# Editing a nanobody against Holliday junction resolvase

The surface this nanobody covers on Holliday junction resolvase is made of a beta strand near the end of the chain, the helices beside it and several nearby loops. It mixes hydrophobic and aromatic side chains with charged ones.

The target sequence is: MMAWRKQVTDYVKNNYDGPYFDDSIKNDVTFYLKAPKLMSKKPSERARDKTKQKYQDYINERLYVPNKPDLDNLEKALYDSISKAEIVWIDDNIIVEHTTRKIYSPNPRIEVEIKEL

The starting nanobody is: EVQLVESGGGVVQPGGSLRLSCAASGFTLDTYFMYWYRQAAGIERELIASIRADGSTKYVDSVKGRFTISRDNSENTMYLQMNSLRAEDTGLYYCASFSGFIIGTGKPLLYWGQGTLVTVSS

Modelled complex:
Amino acid sequence: MMAWRKQVTDYVKNNYDGPYFDDSIKNDVTFYLKAPKLMSKKPSERARDKTKQKYQDYINERLYVPNKPDLDNLEKALYDSISKAEIVWIDDNIIVEHTTRKIYSPNPRIEVEIKEL
Amino acid sequence: EVQLVESGGGVVQPGGSLRLSCAASGFTLDTYFMYWYRQAAGIERELIASIRADGSTKYVDSVKGRFTISRDNSENTMYLQMNSLRAEDTGLYYCASFSGFIIGTGKPLLYWGQGTLVTVSS
Repeated sequence: MMAWRKQVTDYVKNNYDGPYFDDSIKNDVTFYLKAPKLMSKKPSERARDKTKQKYQDYINERLYVPNKPDLDNLEKALYDSISKAEIVWIDDNIIVEHTTRKIYSPNPRIEVEIKEL
Repeated sequence: EVQLVESGGGVVQPGGSLRLSCAASGFTLDTYFMYWYRQAAGIERELIASIRADGSTKYVDSVKGRFTISRDNSENTMYLQMNSLRAEDTGLYYCASFSGFIIGTGKPLLYWGQGTLVTVSS
């Protein structure tokens, strides 16, 4: 919880080599979250077509996460952590447009796209 | 709709010169950090040069003094002037642009061109 925020801040400090934004920006954020074990298990060739299709959708990162953690809490924690790194943007209040989603993925990560407006 | 298209690769003798181009579409070049990478056979892509939105540039030691990155914002095109070419410069050259970053298991998020081949041989 506190460690996650610090880990994100430290990661940004050590790895960010992009511009420093000081005017209106648009963010597009995807939280790629770890799936439950049952979802991540490859179905047998005898499985129902519906089960096989759901697995393919999972592999292709098409399945939204309709449960905890809350997307707004994830987004707030992310923006606070990025802001604390002090090298990405002057203040997160310059984020004037944003789109955020959470998706099951075999490769958990957070993708942040930023565009000046 | 972001596209990066490299051109200008070819075959050149050691000591020769080439100029690579990277035409961008779907975004304005001067709003993003831009990069040149190269990949020799059997190894990972390596960053060789970058130009930031403010025009400042960086180079790896192996190309400093020989390669020059530049851009023409009116043509939305980035260039790599390569002089005093050596056999070790042979490889596939990619341009890339920064559009964000990845936290966790991935490298920074970059848009990539398809690459242009540079061969330095006698």

Residues are numbered sequentially along each chain, with no antibody numbering scheme. At the start, the binder's third loop, CDR3, runs alongside the target strand, where binder S99, F101 and I103 form backbone hydrogen bonds with target I114, V112 and I110, respectively. Binder F33, in CDR1, rests on target P19.

Each candidate is made by editing the best binder so far, called the template, and is compared with it. All structures and outcomes here are computed predictions, plausible but not verified by measurement.

1. Compared with the template, the binder carrying G104I shows a predicted loss of affinity. Binder G104, in CDR3, only grazes target Y11, and with isoleucine there the model cannot place the binder reliably. The loop may need glycine's small size or its freedom to bend.

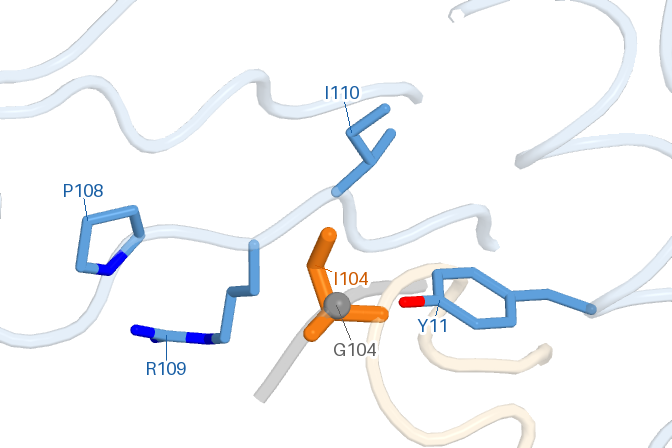
G104I beside target Y11, P108, R109 and I110, with the old side chain in gray, the new one in orange and target residues in blue. Dashes in these pictures mark polar contacts in a single prediction; the text goes by what most predictions agree on, which may be fewer bonds.

2. With G104L, the binder is predicted to underperform the template. The glancing contact with target Y11 again gives way to an uncertain pose. Leucine branches farther from the backbone than isoleucine does, so the trouble probably goes beyond one side chain's shape.

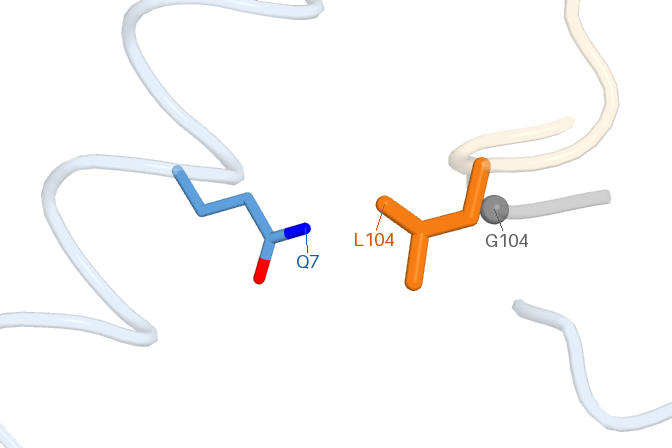
G104L shown with target Q7.

3. In the T31Q and F101H variant, modelled binding is about as strong as in the template, which stays in place. Binder Q31 loses threonine's faint contact with target E116. Binder F101 lay against target Y16, I82, V112 and I114, whereas histidine rests on target E113 and gives up the backbone bond to V112. The whole binder shifts, losing its backbone bond to target I114 while bringing its F33 onto target I114 and K115. The new contacts may offset the lost ones, so this tie does not show that either edit is harmless alone.

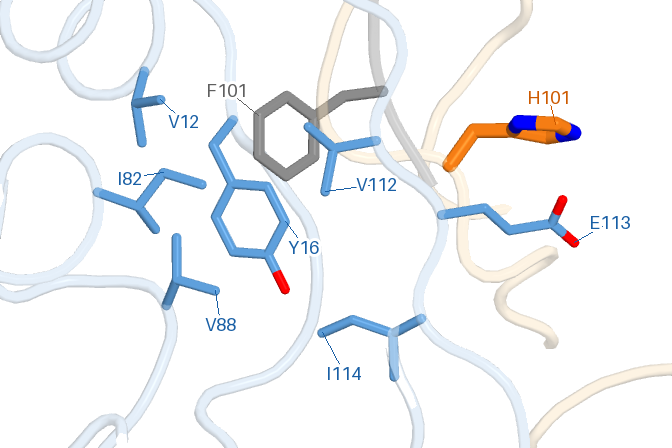
F101H among target residues including Y16, I82, V112, E113 and I114.

4. Against the template, the binder carrying T31R shows a large gain in predicted affinity. Where threonine hardly reached target E116, arginine extends from CDR1 to form salt bridges with both target D22 and E116. A long, positive side chain appears well matched to this acidic pair. Binder L109 also settles against target E111, and this candidate becomes the template.

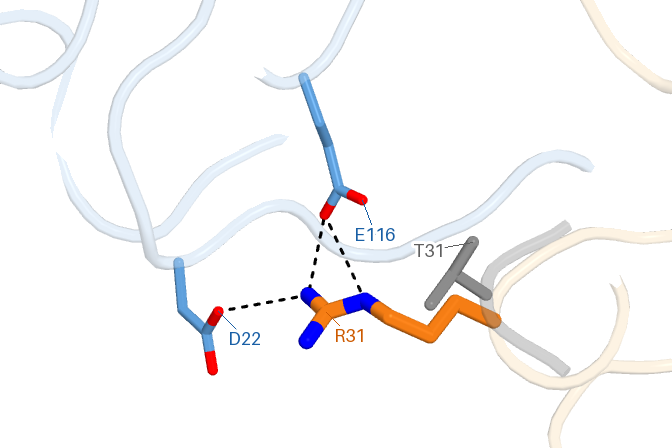
T31R with target D22 and E116, the old binder laid onto the new pose.

5. With G100Y, the binder is expected to fall far short of the template. Binder G100 sits within the paired stretch of CDR3, just brushing target V112, E113 and I114. Tyrosine leaves no dependable pose, which suggests there is no room for a ring so close to the strand.

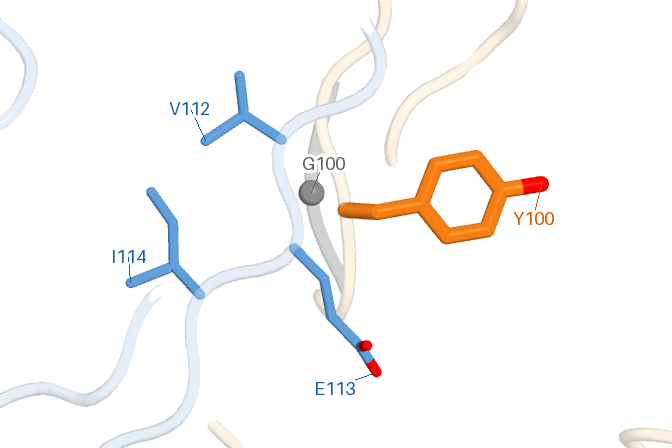
G100Y beside target V112, E113 and I114.

6. In the K107P variant, predicted binding is stronger than in the template. Lysine only skimmed target Y11 and proline makes no lasting contact, but its CDR3 neighbors rearrange. Binder G104 takes over from G106 in hydrogen bonding to target Y11, and the backbone of binder T105 bonds to target N107. Farther off, binder R31 gains a bond to the backbone of target Y20. Proline may help by stiffening the loop in a useful shape, and the edit is kept.

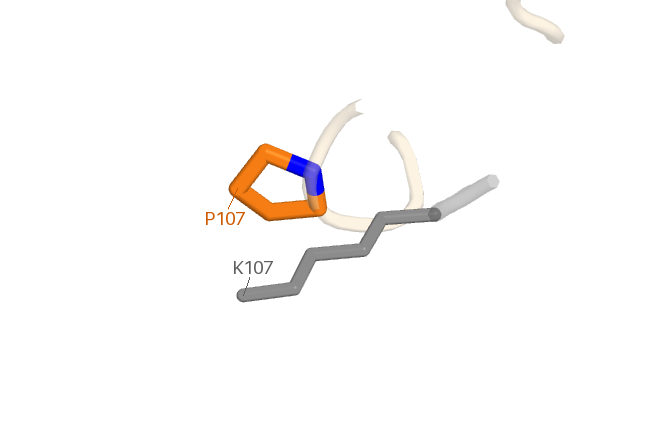
K107P, with the old binder laid onto the new pose and no target residue near enough to draw.

7. Relative to the template, the binder carrying S99F shows a large loss of computed affinity. The backbone bond from this position to target I114 survives, while binder R31 loses its bond to target Y20. The ring may be too bulky beside the strand, but the contacts do not explain so large a drop.

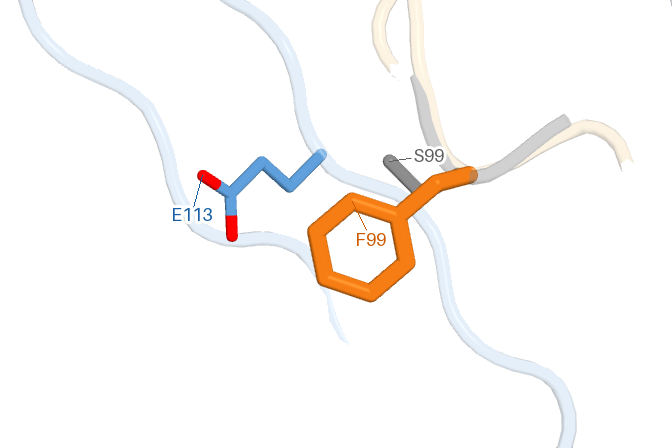
S99F next to target E113.

8. With F101L and L109R, the binder is predicted to underperform the template by a wide margin. Leucine at binder position 101 still meets target Y16 and V112 but no longer reaches I82 or I114, and binder I103 stops packing against target I110. The new arginine forms salt bridges with target E111 and E113. Lost hydrophobic contact plausibly outweighs the added charge pairs, though the two edits cannot be separated.

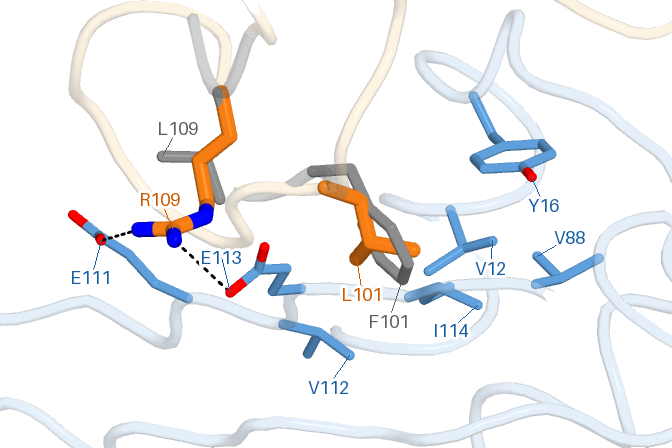
F101L and L109R with target residues including Y16, E111, V112, E113 and I114.

9. In the F101N variant, modelled binding is far weaker than in the template. Phenylalanine spanned target Y16, I82, V112 and I114, and with asparagine no convincing pose emerges. A small polar amide is probably a poor partner for that hydrophobic patch.

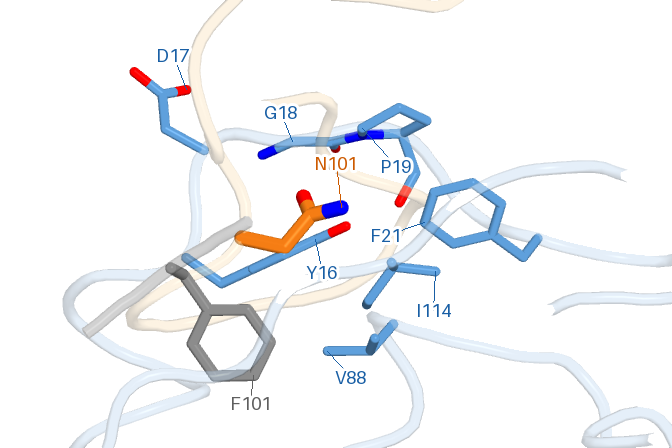
F101N laid onto the earlier design's pose, with target residues including Y16, F21, V88 and I114.

10. Compared with the template, the binder carrying D30S and F33T shows a predicted gain in affinity. Binder position 30 has no stable target contact before or after. At position 33, a ring lying against target D17 gives way to a threonine that hydrogen bonds to that residue's backbone. The new bond may help, as may removing a negative charge near an acidic surface. Both CDR1 edits are carried forward, their separate shares unknown.

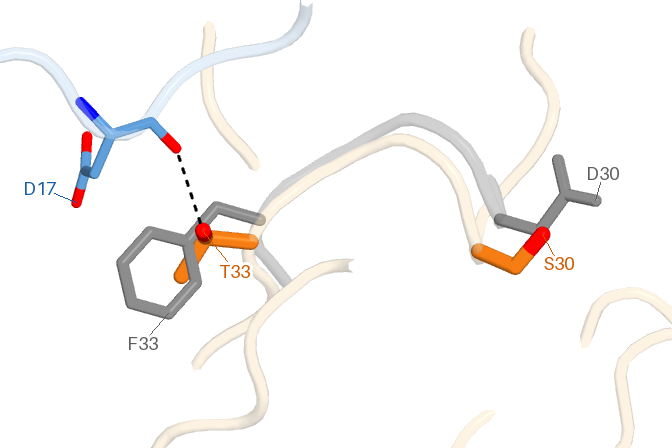
F33T and D30S shown with target D17.

11. With I102E, the binder is expected to do much worse than the template. Isoleucine lay across target R109 and E111. Glutamate keeps the first contact, and its backbone bonds to target Y11, but it brings a negative charge close to target E111. Repulsion is a likely cost, and binder T105 also loses its bond to target N107.

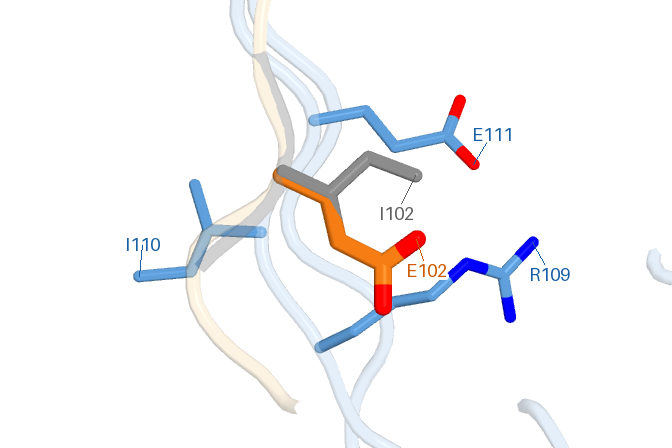
I102E beside target R109, I110 and E111.

12. In the F101H and T105I variant, predicted binding is far weaker than in the template. Before the edits, binder F101 covered the hydrophobic patch and binder T105 bonded to target N107; afterward, the binder cannot be placed with confidence. Histidine was tolerated in candidate 3, but with a shifted pose, another partner edit and an earlier template. Either edit could contribute here.

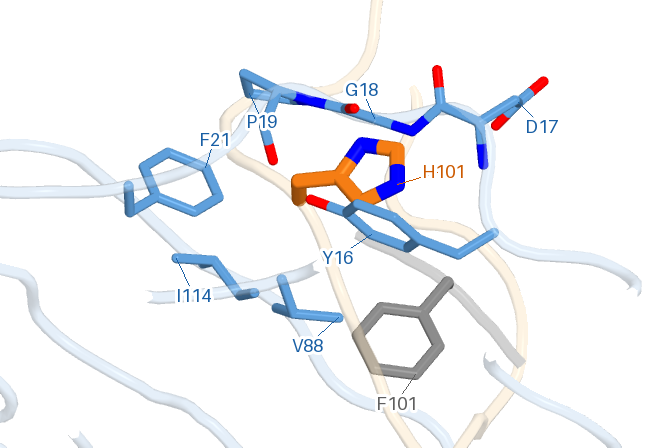
F101H laid onto the earlier design's pose, with target residues including Y16, F21, V88 and I114.

13. Against the template, the binder carrying F98E and I102Q shows a loss of computed affinity. Binder F98 covered target Y16, G18, P19 and F21, and glutamate trades that packing for a like charge near target D17. Binder Q102 touches target E111 but no longer target R109, and binder T33 loses its bond to target D17. Both edits give up nonpolar contact, so both may share the cost.

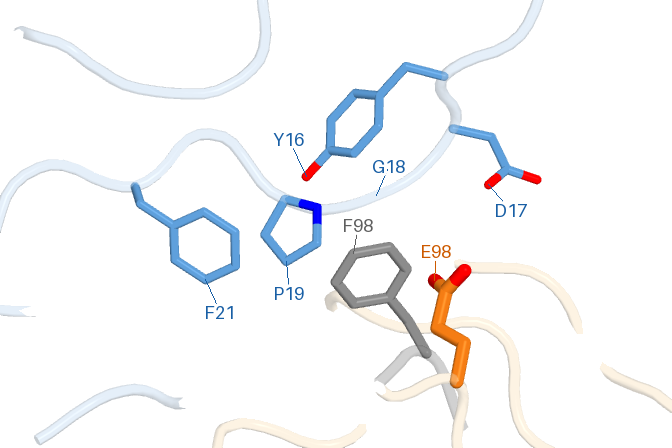
F98E beside target Y16, D17, G18, P19 and F21.

14. With G106S, the binder is predicted to trail the template by a long way. Glycine lightly touched target N107, and serine lightly touches target Y11. The clearer change is next door: the backbone bond to target Y11 passes from binder G104 to T105, which lets go of target N107. Glycine may allow a turn that serine disturbs.

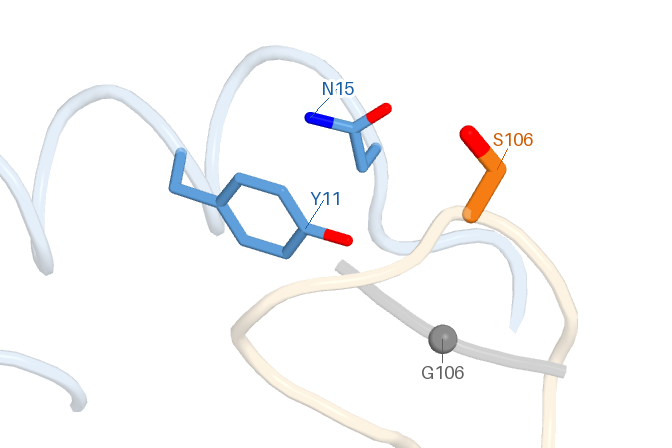
G106S with target Y11 and N15, the old binder laid onto the new pose.

15. In the G106E variant, modelled binding is much weaker than in the template. Glutamate finds no steady partner on the target, and the neighboring hydrogen bonds change just as they did with serine. When two such different side chains have the same effect, the loss of glycine itself is the likely cause.

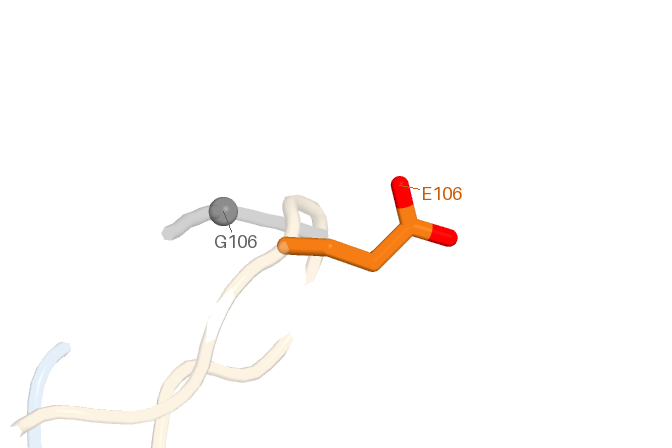
G106E, with the old binder laid onto the new pose and no target residue near enough to draw.

16. Relative to the template, the binder carrying G100W shows a large loss of predicted affinity. Glycine's light contact with target V112, E113 and I114 is replaced by an unresolved pose. Like tyrosine, tryptophan probably crowds the paired backbones.

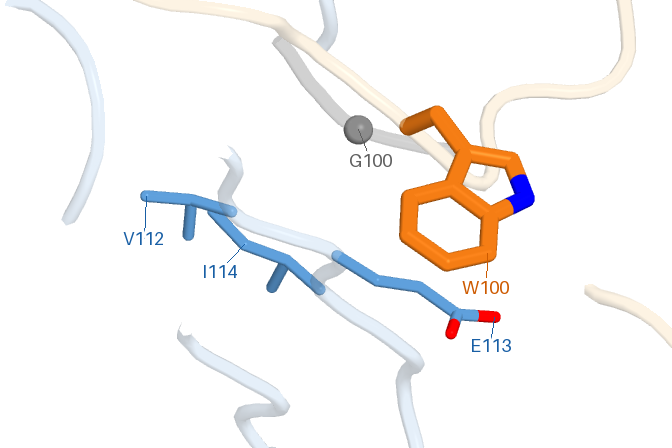
G100W beside target V112, E113 and I114.

17. With R52K and S99V, the binder is predicted to outperform the template. In CDR2, lysine rests against target D17, which arginine scarcely touched. Valine keeps the backbone bond to target I114 and adds packing against target E113, although binder Y32 loses a hydrogen bond to target E116. Valine favors strands and is much smaller than the phenylalanine tried here, which may explain its fit. Neither edit is tested alone, and both join the template.

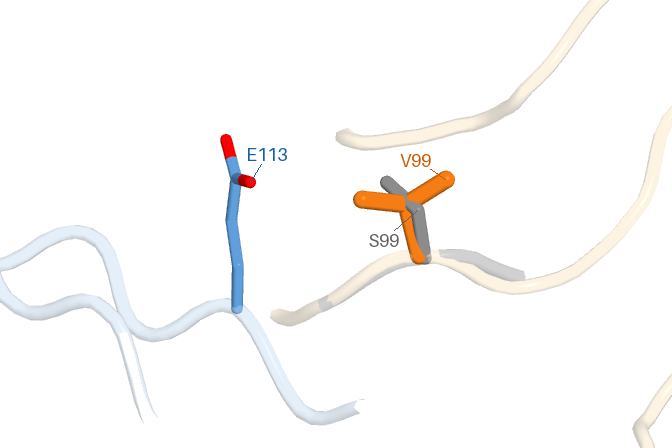
S99V next to target E113.

18. In the G100L variant, computed binding is far weaker than in the template. Leucine touches more than glycine did, lying against target Y16, V112 and I114 and forming a backbone bond with V112, but the binder adopts a different pose. Those contacts belonged to binder F101 in the template, so leucine seems to displace a better arrangement.

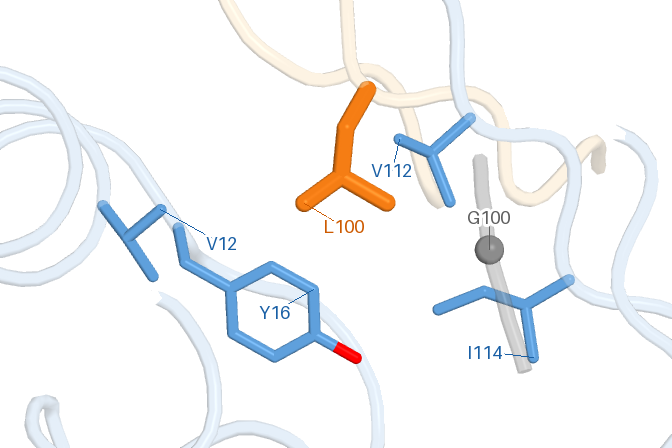
G100L with target V12, Y16, V112 and I114, the old binder laid onto the new pose.

19. Compared with the template, the binder carrying G100A shows a large predicted loss of affinity. Alanine still grazes target V112 and E113, but the pose shifts. Binder V99 moves onto target P19 and F21, binder Y32 leaves them, and binder R31 loses its salt bridge to target E116. Even a methyl group appears to be too much here.

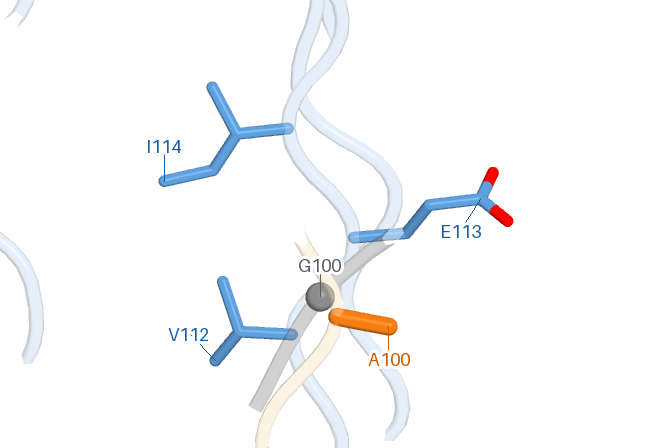
G100A beside target V112, E113 and I114.

The best design overall is candidate 17, which carries D30S, T31R, F33T, R52K, S99V and K107P. It is predicted to bind far better than the starting nanobody, and its interface is modelled with confidence.

Its sequence is: EVQLVESGGGVVQPGGSLRLSCAASGFTLSRYTMYWYRQAAGIERELIASIKADGSTKYVDSVKGRFTISRDNSENTMYLQMNSLRAEDTGLYYCASFVGFIIGTGPPLLYWGQGTLVTVSS

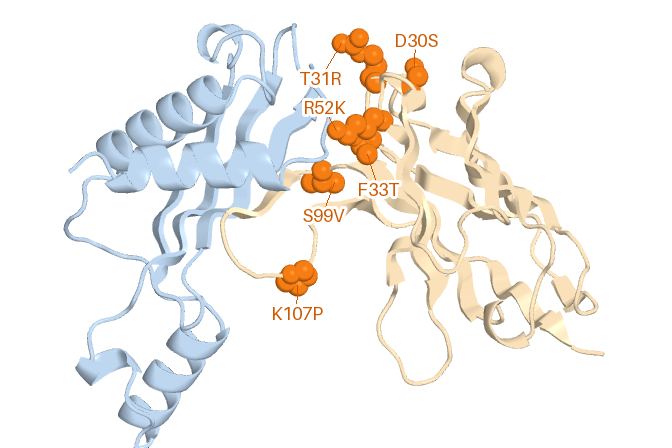
The whole final complex, with the target in pale blue, the binder in pale orange and the side chains that differ from the start as orange spheres.

For this target, the predictions favor a CDR3 whose backbone pairs with target I110, V112 and I114, supported by hydrophobic side chains. Binder F101 covers the patch around target Y16 and I82, binder F98 covers the loop around target P19, and binder I102 and I103 lie along the strand. They also favor glycine at binder positions 100, 104 and 106 and proline at 107, probably for fit and loop shape.

Outside CDR3, the clearest preference is for arginine at binder position 31, reaching target D22 and E116. Serine at binder position 30 with threonine at 33 is favored as a pair, as is lysine at 52 with a compact valine at CDR3 position 99; in each pair, one residue meets target D17. The predictions argue against any side chain at binder position 100, a large ring at 99, smaller or polar replacements for F101, and negative charges near target E111 or D17.